User: The target is a Bacillota protein with a phosphomevalonate dehydratase small subunit-like domain, and this sequence may cover only that domain.

Target: MKKIRIKGRSEFPGCVQAEAIVSRKPLEGFTNCNFVHGYTTERNHPLFKVCYTDKVLVYPYPRGSGGFVYYGLGAKPAAFVHTESCPLTVNCAMTGRIPSMTDFEMDPLDYIETGDIVLVNADEGYIEITKRNQEVTI

The starting design is an 81-residue minibinder: MSNKEILKIVKGGNKGADEYIKEKLGDKYDPENSVDLRKEVYVEFLDEIEEKLEVTEESDEEYDELSDLAVEVMKAYFAAN

Predicted starting complex, target first:
């Protein structure tokens, strides 16, 4: 079984493994997010109504004015992989108390697809990707 | 339910939600289940708002009103102790 390890920076400690869901687009941290059911309601979003509960949520960063506190109270990802670092990513991770990483040595978006299994080891500062068996083409 | 009715119940906090539930359930209302019942009501409201959002044009004034109402319902849900 092929595993890919990428080093990064811890935003909040923890070690967890789960199925990943991937978005190249940020998530609203206040409006257009249903924190009760755990999904975005933004119509054109890649994760529109895709539940993030107990998933490794791979995305750039949360947008908005701080509504992301509801991650800690509501439906909760298993971990964050923030593909871009900004002031809000650390605050989101800490407020939610969710294992989180950012500032990777290689772009996680080049390696992770929705359905892959991702170990997020924010205690040791790396992620480990197990690809689903997929046909290798071209 | 109308958006005005939902907003009125939500603005009444736990008391407003409990009054709505009592009116709806009558003799079947059990106050020992009040927290769970309030949460169920708010989920129903949120699901209804999302159904309306899906058929409302983003340029329509009602779209922003529904979006704001959904936020108020979520705030009430997380405060429904």
């Amino acid at each position: 079984m092929k595993k890919i390890r990428i080093k990064g920076r811890s935003e909040f400690p923890g070690c967890v493994q789960a199925e990943a869901i991937v978005s190249r687009k940020p998530l609203e941290g206040f409006t257009n997010c249903n924190f009760v059911h755990g999904y975005t309601t933004e119509r054109n979003h890649p994760l529109f109504k895709v539940c993030y509960t107990d998933k490794v949520l791979v995305y750039p960063y949360p947008r908005g004015s701080g509504g992301f506190v509801y991650y800690g109270l509501g439906a909760k990802p298993a971990a964050f992989v923030h593909t871009e670092s900004c002031p809000l990513t650390v605050n989101c991770a800490m407020t939610g108390r969710i294992p989180s990483m950012t500032d990777f040595e290689m772009d996680p978006l080049d390696y992770i697809e929705t359905g892959d299994i991702v170990l997020v080891n924010a205690d040791e500062g790396y992620i480990e990707i197990t690809k689903r068996n997929q046909e290798v083409t071209i | 339910m109308s958006n005005k009715e939902i907003l009125k119940i939500v603005k009444g906090g736990n008391k407003g939600a409990d009054e709505y539930i009592k009116e709806k359930l009558g003799d079947k209302y059990d106050p020992e289940n009040s927290v769970d019942l309030r949460k169920e009501v708010y989920v129903e409201f949120l699901d209804e708002i999302e159904e309306k959002l899906e058929v409302t044009e983003e340029s329509d004034e009602e779209y922003d009103e529904l979006s704001d109402l959904a936020v108020e319902v979520m705030k009430a849900y997380f405060a429904a102790n």

Where is the site?

Advisor: It lies mostly on target loops, from F30 to K49, along with helical Y70 and L73 and neighboring G74. The binder meets it mainly with its third and fourth helices. All structures and binding outcomes here are computed, with no assay behind them.

User: Does E54L/M74R leave the binder's affinity intact?

Advisor: No, predicted affinity drops sharply. Binder E54 forms a salt bridge with target K49, and binder M74 rests against target C33, N34 and F35. The mutant has no reliable placement on the target. Removing a charge pair or crowding arginine against the loop could each be responsible.

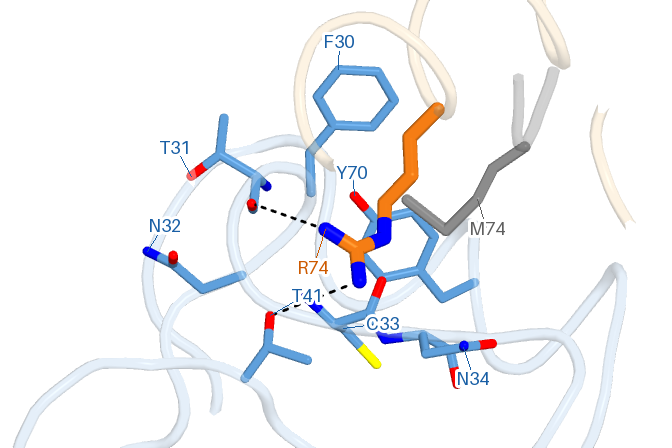
M74R is shown near target C33 and N34, with the old side chain gray, the new one orange and target residues blue. Only one of the repeated predictions is pictured each time, with dashes for its possible hydrogen bonds; the text counts only contacts that most of the models share.

User: Identify the impact of K75R/F78Q on binding strength.

Advisor: Predicted strength falls steeply, leaving no dependable bound structure. Binder K75 only grazes target Y70, whereas binder F78 nestles among target F35, V36, Y70, L73 and G74. Polar glutamine seems a poor match for that largely hydrophobic patch, though both substitutions could contribute.

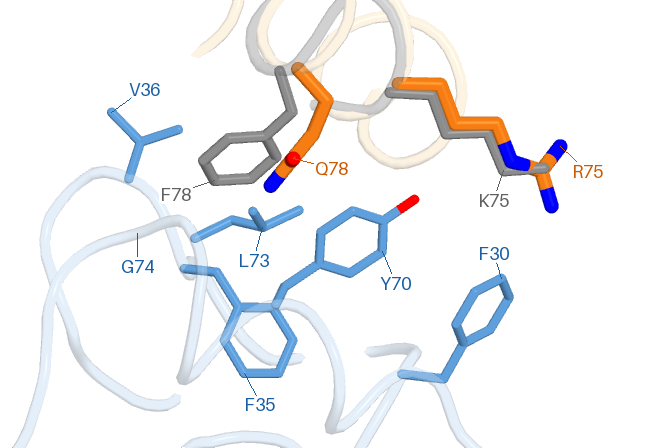
K75R/F78Q is overlaid on the earlier pose, near target F30, F35, V36 and Y70.

User: What happens to binding in the D47Y/V71L/F78L mutant?

Advisor: It is expected to go far down, and the docking becomes uncertain. Binder D47 hydrogen-bonds to target H37, and binder V71 sits against target F30 and T31. Leucine keeps position 78 hydrophobic but lacks the broad, flat ring. With three contacts altered together, the cause stays open.

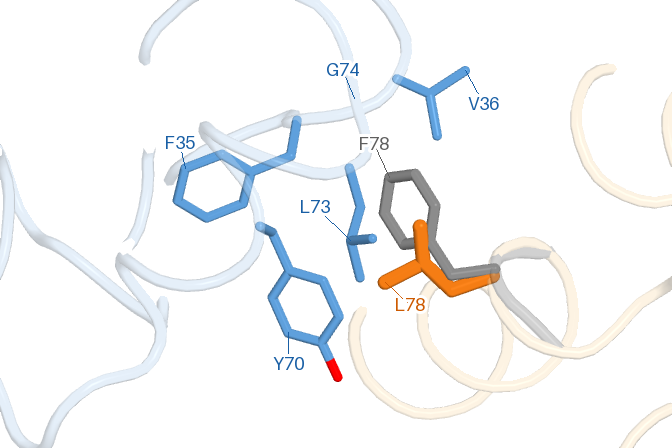
F78L is overlaid on the earlier pose, among target F35, V36, Y70 and L73.

User: How would you describe the impact of E50R/T56E/F78I?

Advisor: Strongly negative, by prediction, with no convincing complex. Binder E50 hydrogen-bonds to target N34 and Y39, leans on Y39 and T41, and pairs with K49, which arginine might repel. Binder T56 has a backbone hydrogen bond with target R43, and isoleucine again removes the binder's ring at 78. These effects cannot be separated.

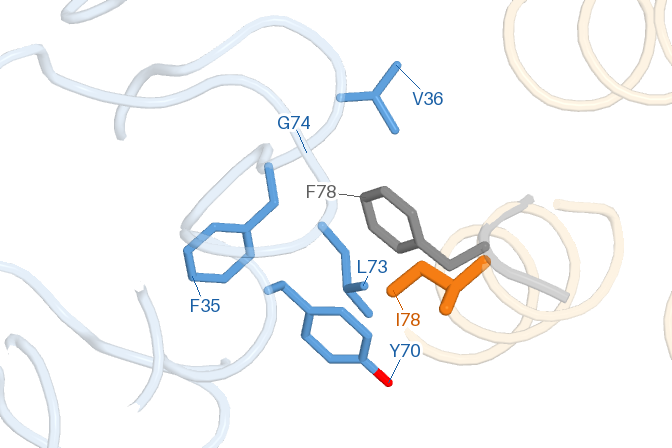
F78I is overlaid on the earlier pose, beside target F35, V36, Y70 and L73.

User: Does affinity survive L46V/E54R?

Advisor: No, modelled affinity drops a long way, and no position on the target is well supported. Binder L46 touches target N34 and V36, which a shorter valine may not reach. E54R puts a positive charge opposite target K49, plausibly turning attraction into repulsion.

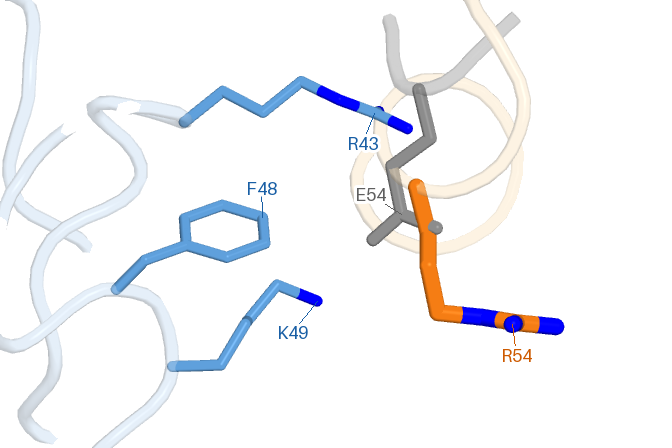
E54R is shown with target R43, F48 and K49.

User: Identify the effect of K75R/Y77F on binding strength.

Advisor: Predicted strength decreases. Binder F77 lies against target V36 as the tyrosine does, and binder R75 skims target F30 as well as Y70. Binder E50 loses its packing on target T41, but these small shifts do not clearly explain the decline. Since this mutant still docks with K75R, F78Q becomes the likelier culprit in the earlier pair.

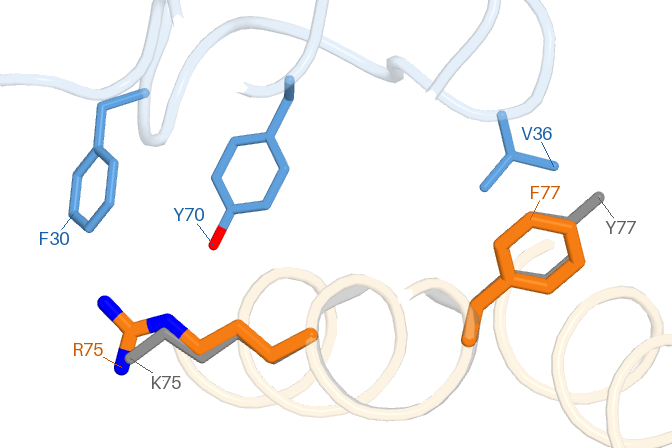
K75R/Y77F is shown with target F30, V36 and Y70.

User: What happens to binding with V71M?

Advisor: It is predicted to stay about level. Methionine keeps the contact with target F30 but gives up T31, while binder L46 loses target N34 and binder F78 loses target V36. The position apparently tolerates a longer hydrophobic side chain without profiting from it. The starting sequence remains the working design.

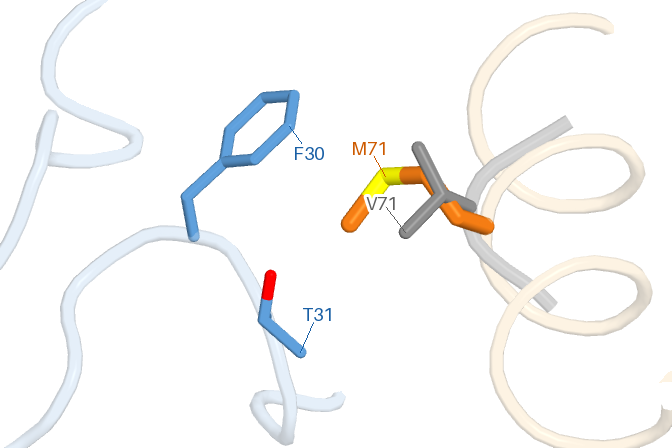
V71M is shown beside target F30 and T31.

User: How would you describe the impact of L53T?

Advisor: Very negative, according to the prediction, with no trustworthy bound arrangement. Binder L53 hydrogen-bonds to target R43 through the backbone, so the contact alone does not explain this. Threonine is short, branched near the backbone and less comfortable in helices, so it may disturb the end of the third helix.

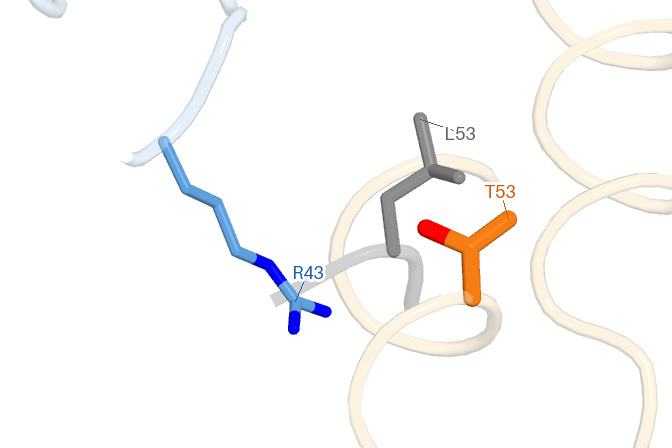
L53T is overlaid on the earlier pose, near target R43.

User: Does A70H/K75M leave affinity intact?

Advisor: Predicted affinity actually increases, and this becomes the working design. Binder A70 has no consistent target contact, but histidine reaches target N34. Binder M75, like the lysine, just brushes target Y70. The gain comes despite binder L46 losing target N34, D47 its hydrogen bond to target H37, and E50 its salt bridge to target K49. The new histidine contact is a plausible reason, though neither substitution is tested alone.

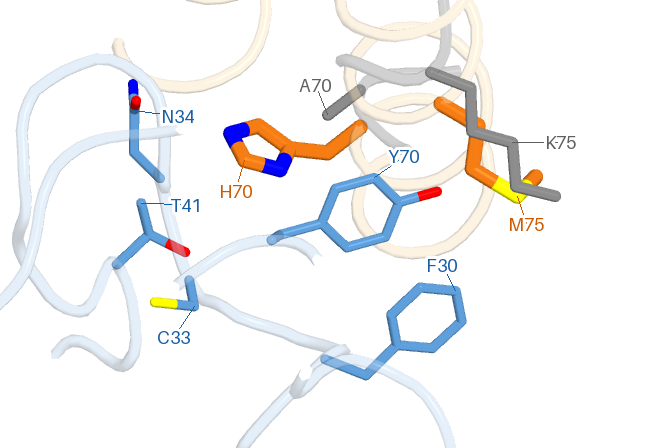
A70H/K75M is shown with target F30, C33, N34, T41 and Y70.

User: Identify the impact of adding L53M/V55T/S67L.

Advisor: Computed binding strength increases, so all three join the working design. Binder L53 by now only skims target T41 and R43, whereas M53 has the backbone hydrogen bond with R43. Binder positions 55 and 67 touch target R43 and N32, respectively, just lightly before and after. Binder E50 regains its salt bridge to target K49, and binder E58 gains one to target R43. The group may seat this end of the helix better, and methionine, unlike threonine, retains leucine's taste for helices.

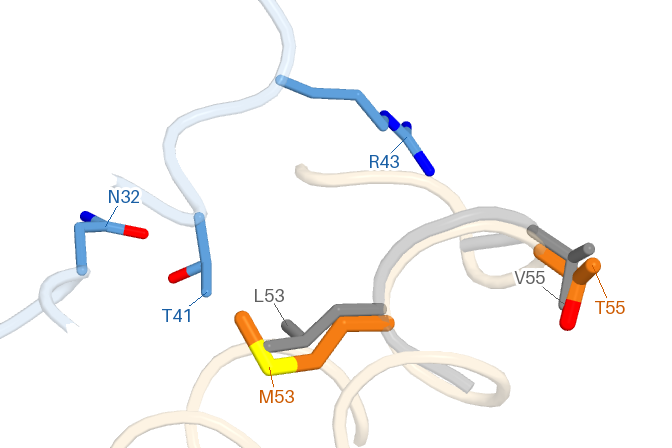
L53M/V55T is shown near target N32, T41 and R43.

User: What happens to binding in the E58G mutant?

Advisor: It is expected to go down. Binder E58, in a loop, lies along target R43 and pairs with its charge, and glycine does neither. Binder E54 also loses a backbone hydrogen bond with R43. New packing of binder Y63 on target R43 and binder L67 on target N32 does not appear to compensate, suggesting that the acidic side chain matters.

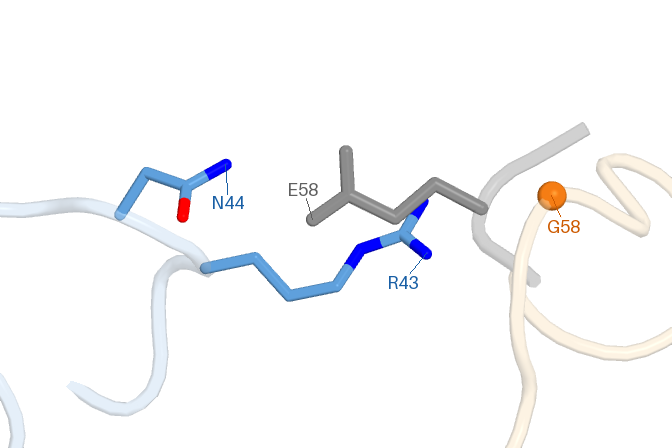
E58G is shown beside target R43 and N44.

User: How would you describe the impact of L46Y/F78A?

Advisor: Heavily negative in the model, which finds no secure docking. Binder L46 now makes only light contact with target N34 and V36, and tyrosine may be too bulky there. Alanine removes the binder ring lying among target F35, V36, Y70, L73 and G74. That seems the larger loss, although the pair cannot prove it.

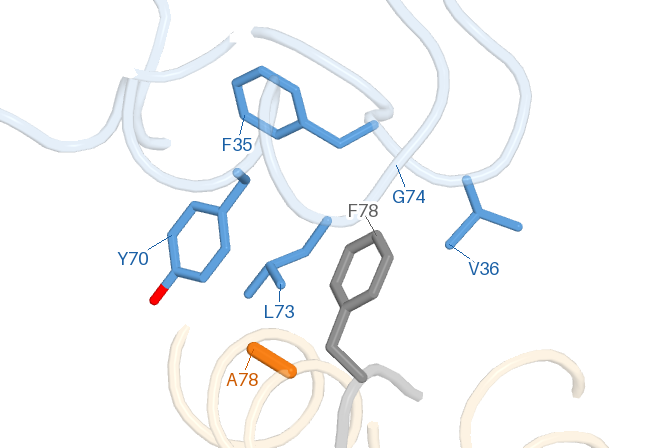
F78A is shown with target F35, V36, Y70, L73 and G74.

User: Is affinity preserved with Y63L?

Advisor: No, predicted affinity plunges, and the binder's placement becomes unreliable. Binder Y63 hardly contacts target N32 and T41, so direct contacts do not account for this. Its ring may support the binder's own helix packing or the shape of the interface edge.

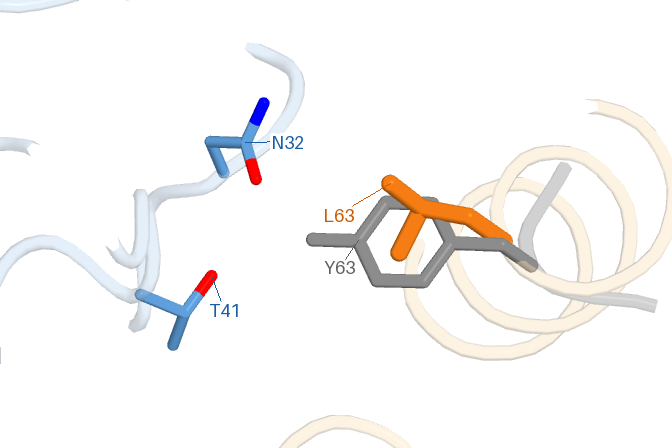
Y63L is overlaid on the earlier pose, near target N32 and T41.

User: Identify the impact of E50K/H70S on binding strength.

Advisor: Modelled strength decreases greatly, with no credible complex. Lysine reverses the charge facing target K49 and cannot accept hydrogen bonds from target N34 and Y39 as binder E50 can. Serine probably falls short of target N34, which binder H70 touches. Both substitutions may therefore undermine the same spot.

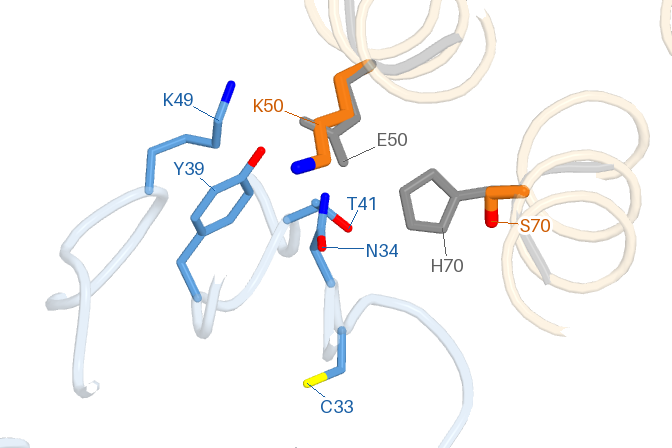
E50K/H70S is overlaid on the earlier pose, near target N34, Y39, T41 and K49.

User: What happens to binding with M74Q?

Advisor: It is predicted to go up, and the working design takes on Q74. Binder M74 simply rests on target N34 and F35, while glutamine hydrogen-bonds to the backbone of target C33 and F35. Loops often leave backbone groups available, and a neutral amide of roughly methionine's length can both donate and accept hydrogen bonds. The longer, charged arginine, tried only alongside E54L, offers different chemistry.

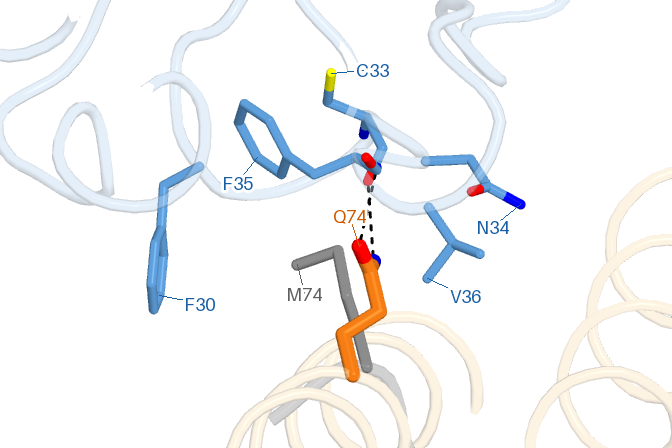
M74Q is shown with target F30, C33, N34, F35 and V36.

User: How would you describe the impact of T56Q?

Advisor: Negligible, as predicted. Binder T56 and Q56 both make the backbone hydrogen bond with target R43, which may be why the side chain matters little in this swap. The working design keeps threonine.

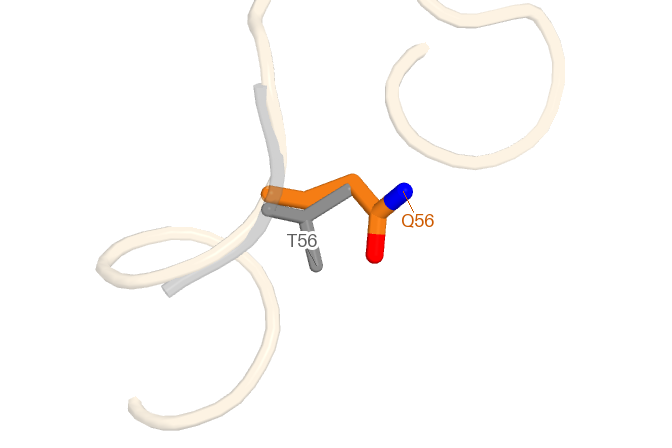
T56Q is shown with no target residue close enough to be drawn.

User: Which design comes out best overall?

Advisor: The one carrying L53M/V55T/S67L/A70H/M74Q/K75M. Its predicted binding is far better than the start's, and its interface is modelled with confidence.

Final design: MSNKEILKIVKGGNKGADEYIKEKLGDKYDPENSVDLRKEVYVEFLDEIEEKMETTEESDEEYDELLDLHVEVQMAYFAAN

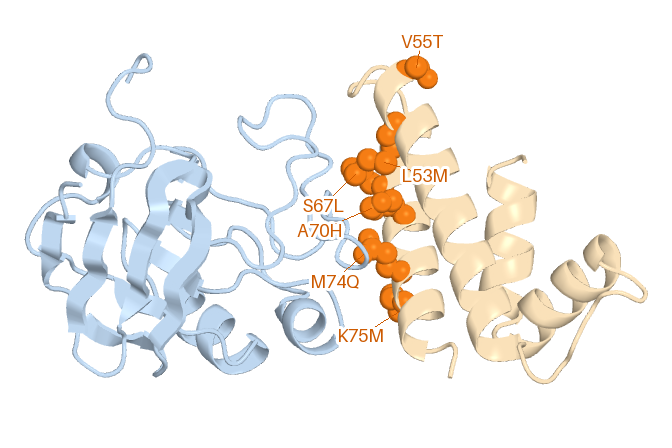
The final complex has the target pale blue, the binder pale orange and side chains that differ from the start as orange spheres.

User: What does this target want from a binder?

Advisor: The predictions favor acidic side chains facing its positive charges: binder E50 and E54 at target K49, and binder E58 at target R43. E50 also hydrogen-bonds to target N34 and Y39, while binder M53, E54 and T56 hold R43 through backbone hydrogen bonds.

Along the neighboring target loop, they favor a neutral amide at binder 74 for the backbone of C33 and F35, and probably histidine at binder 70 against N34. Hydrophobic packing completes the interface, with binder F78 on target F35, V36, Y70, L73 and G74, binder L46 and Y77 on target V36, and valine or methionine at binder 71 on target F30. Binder V43 and L67 add contacts with target H37 and N32.

They argue against threonine at binder 53, glycine at 58 and leucine at 63, each unfavorable alone. Positive charges at binder 50 or 54 and replacements for F78 also look best avoided, though that evidence comes only from combined substitutions.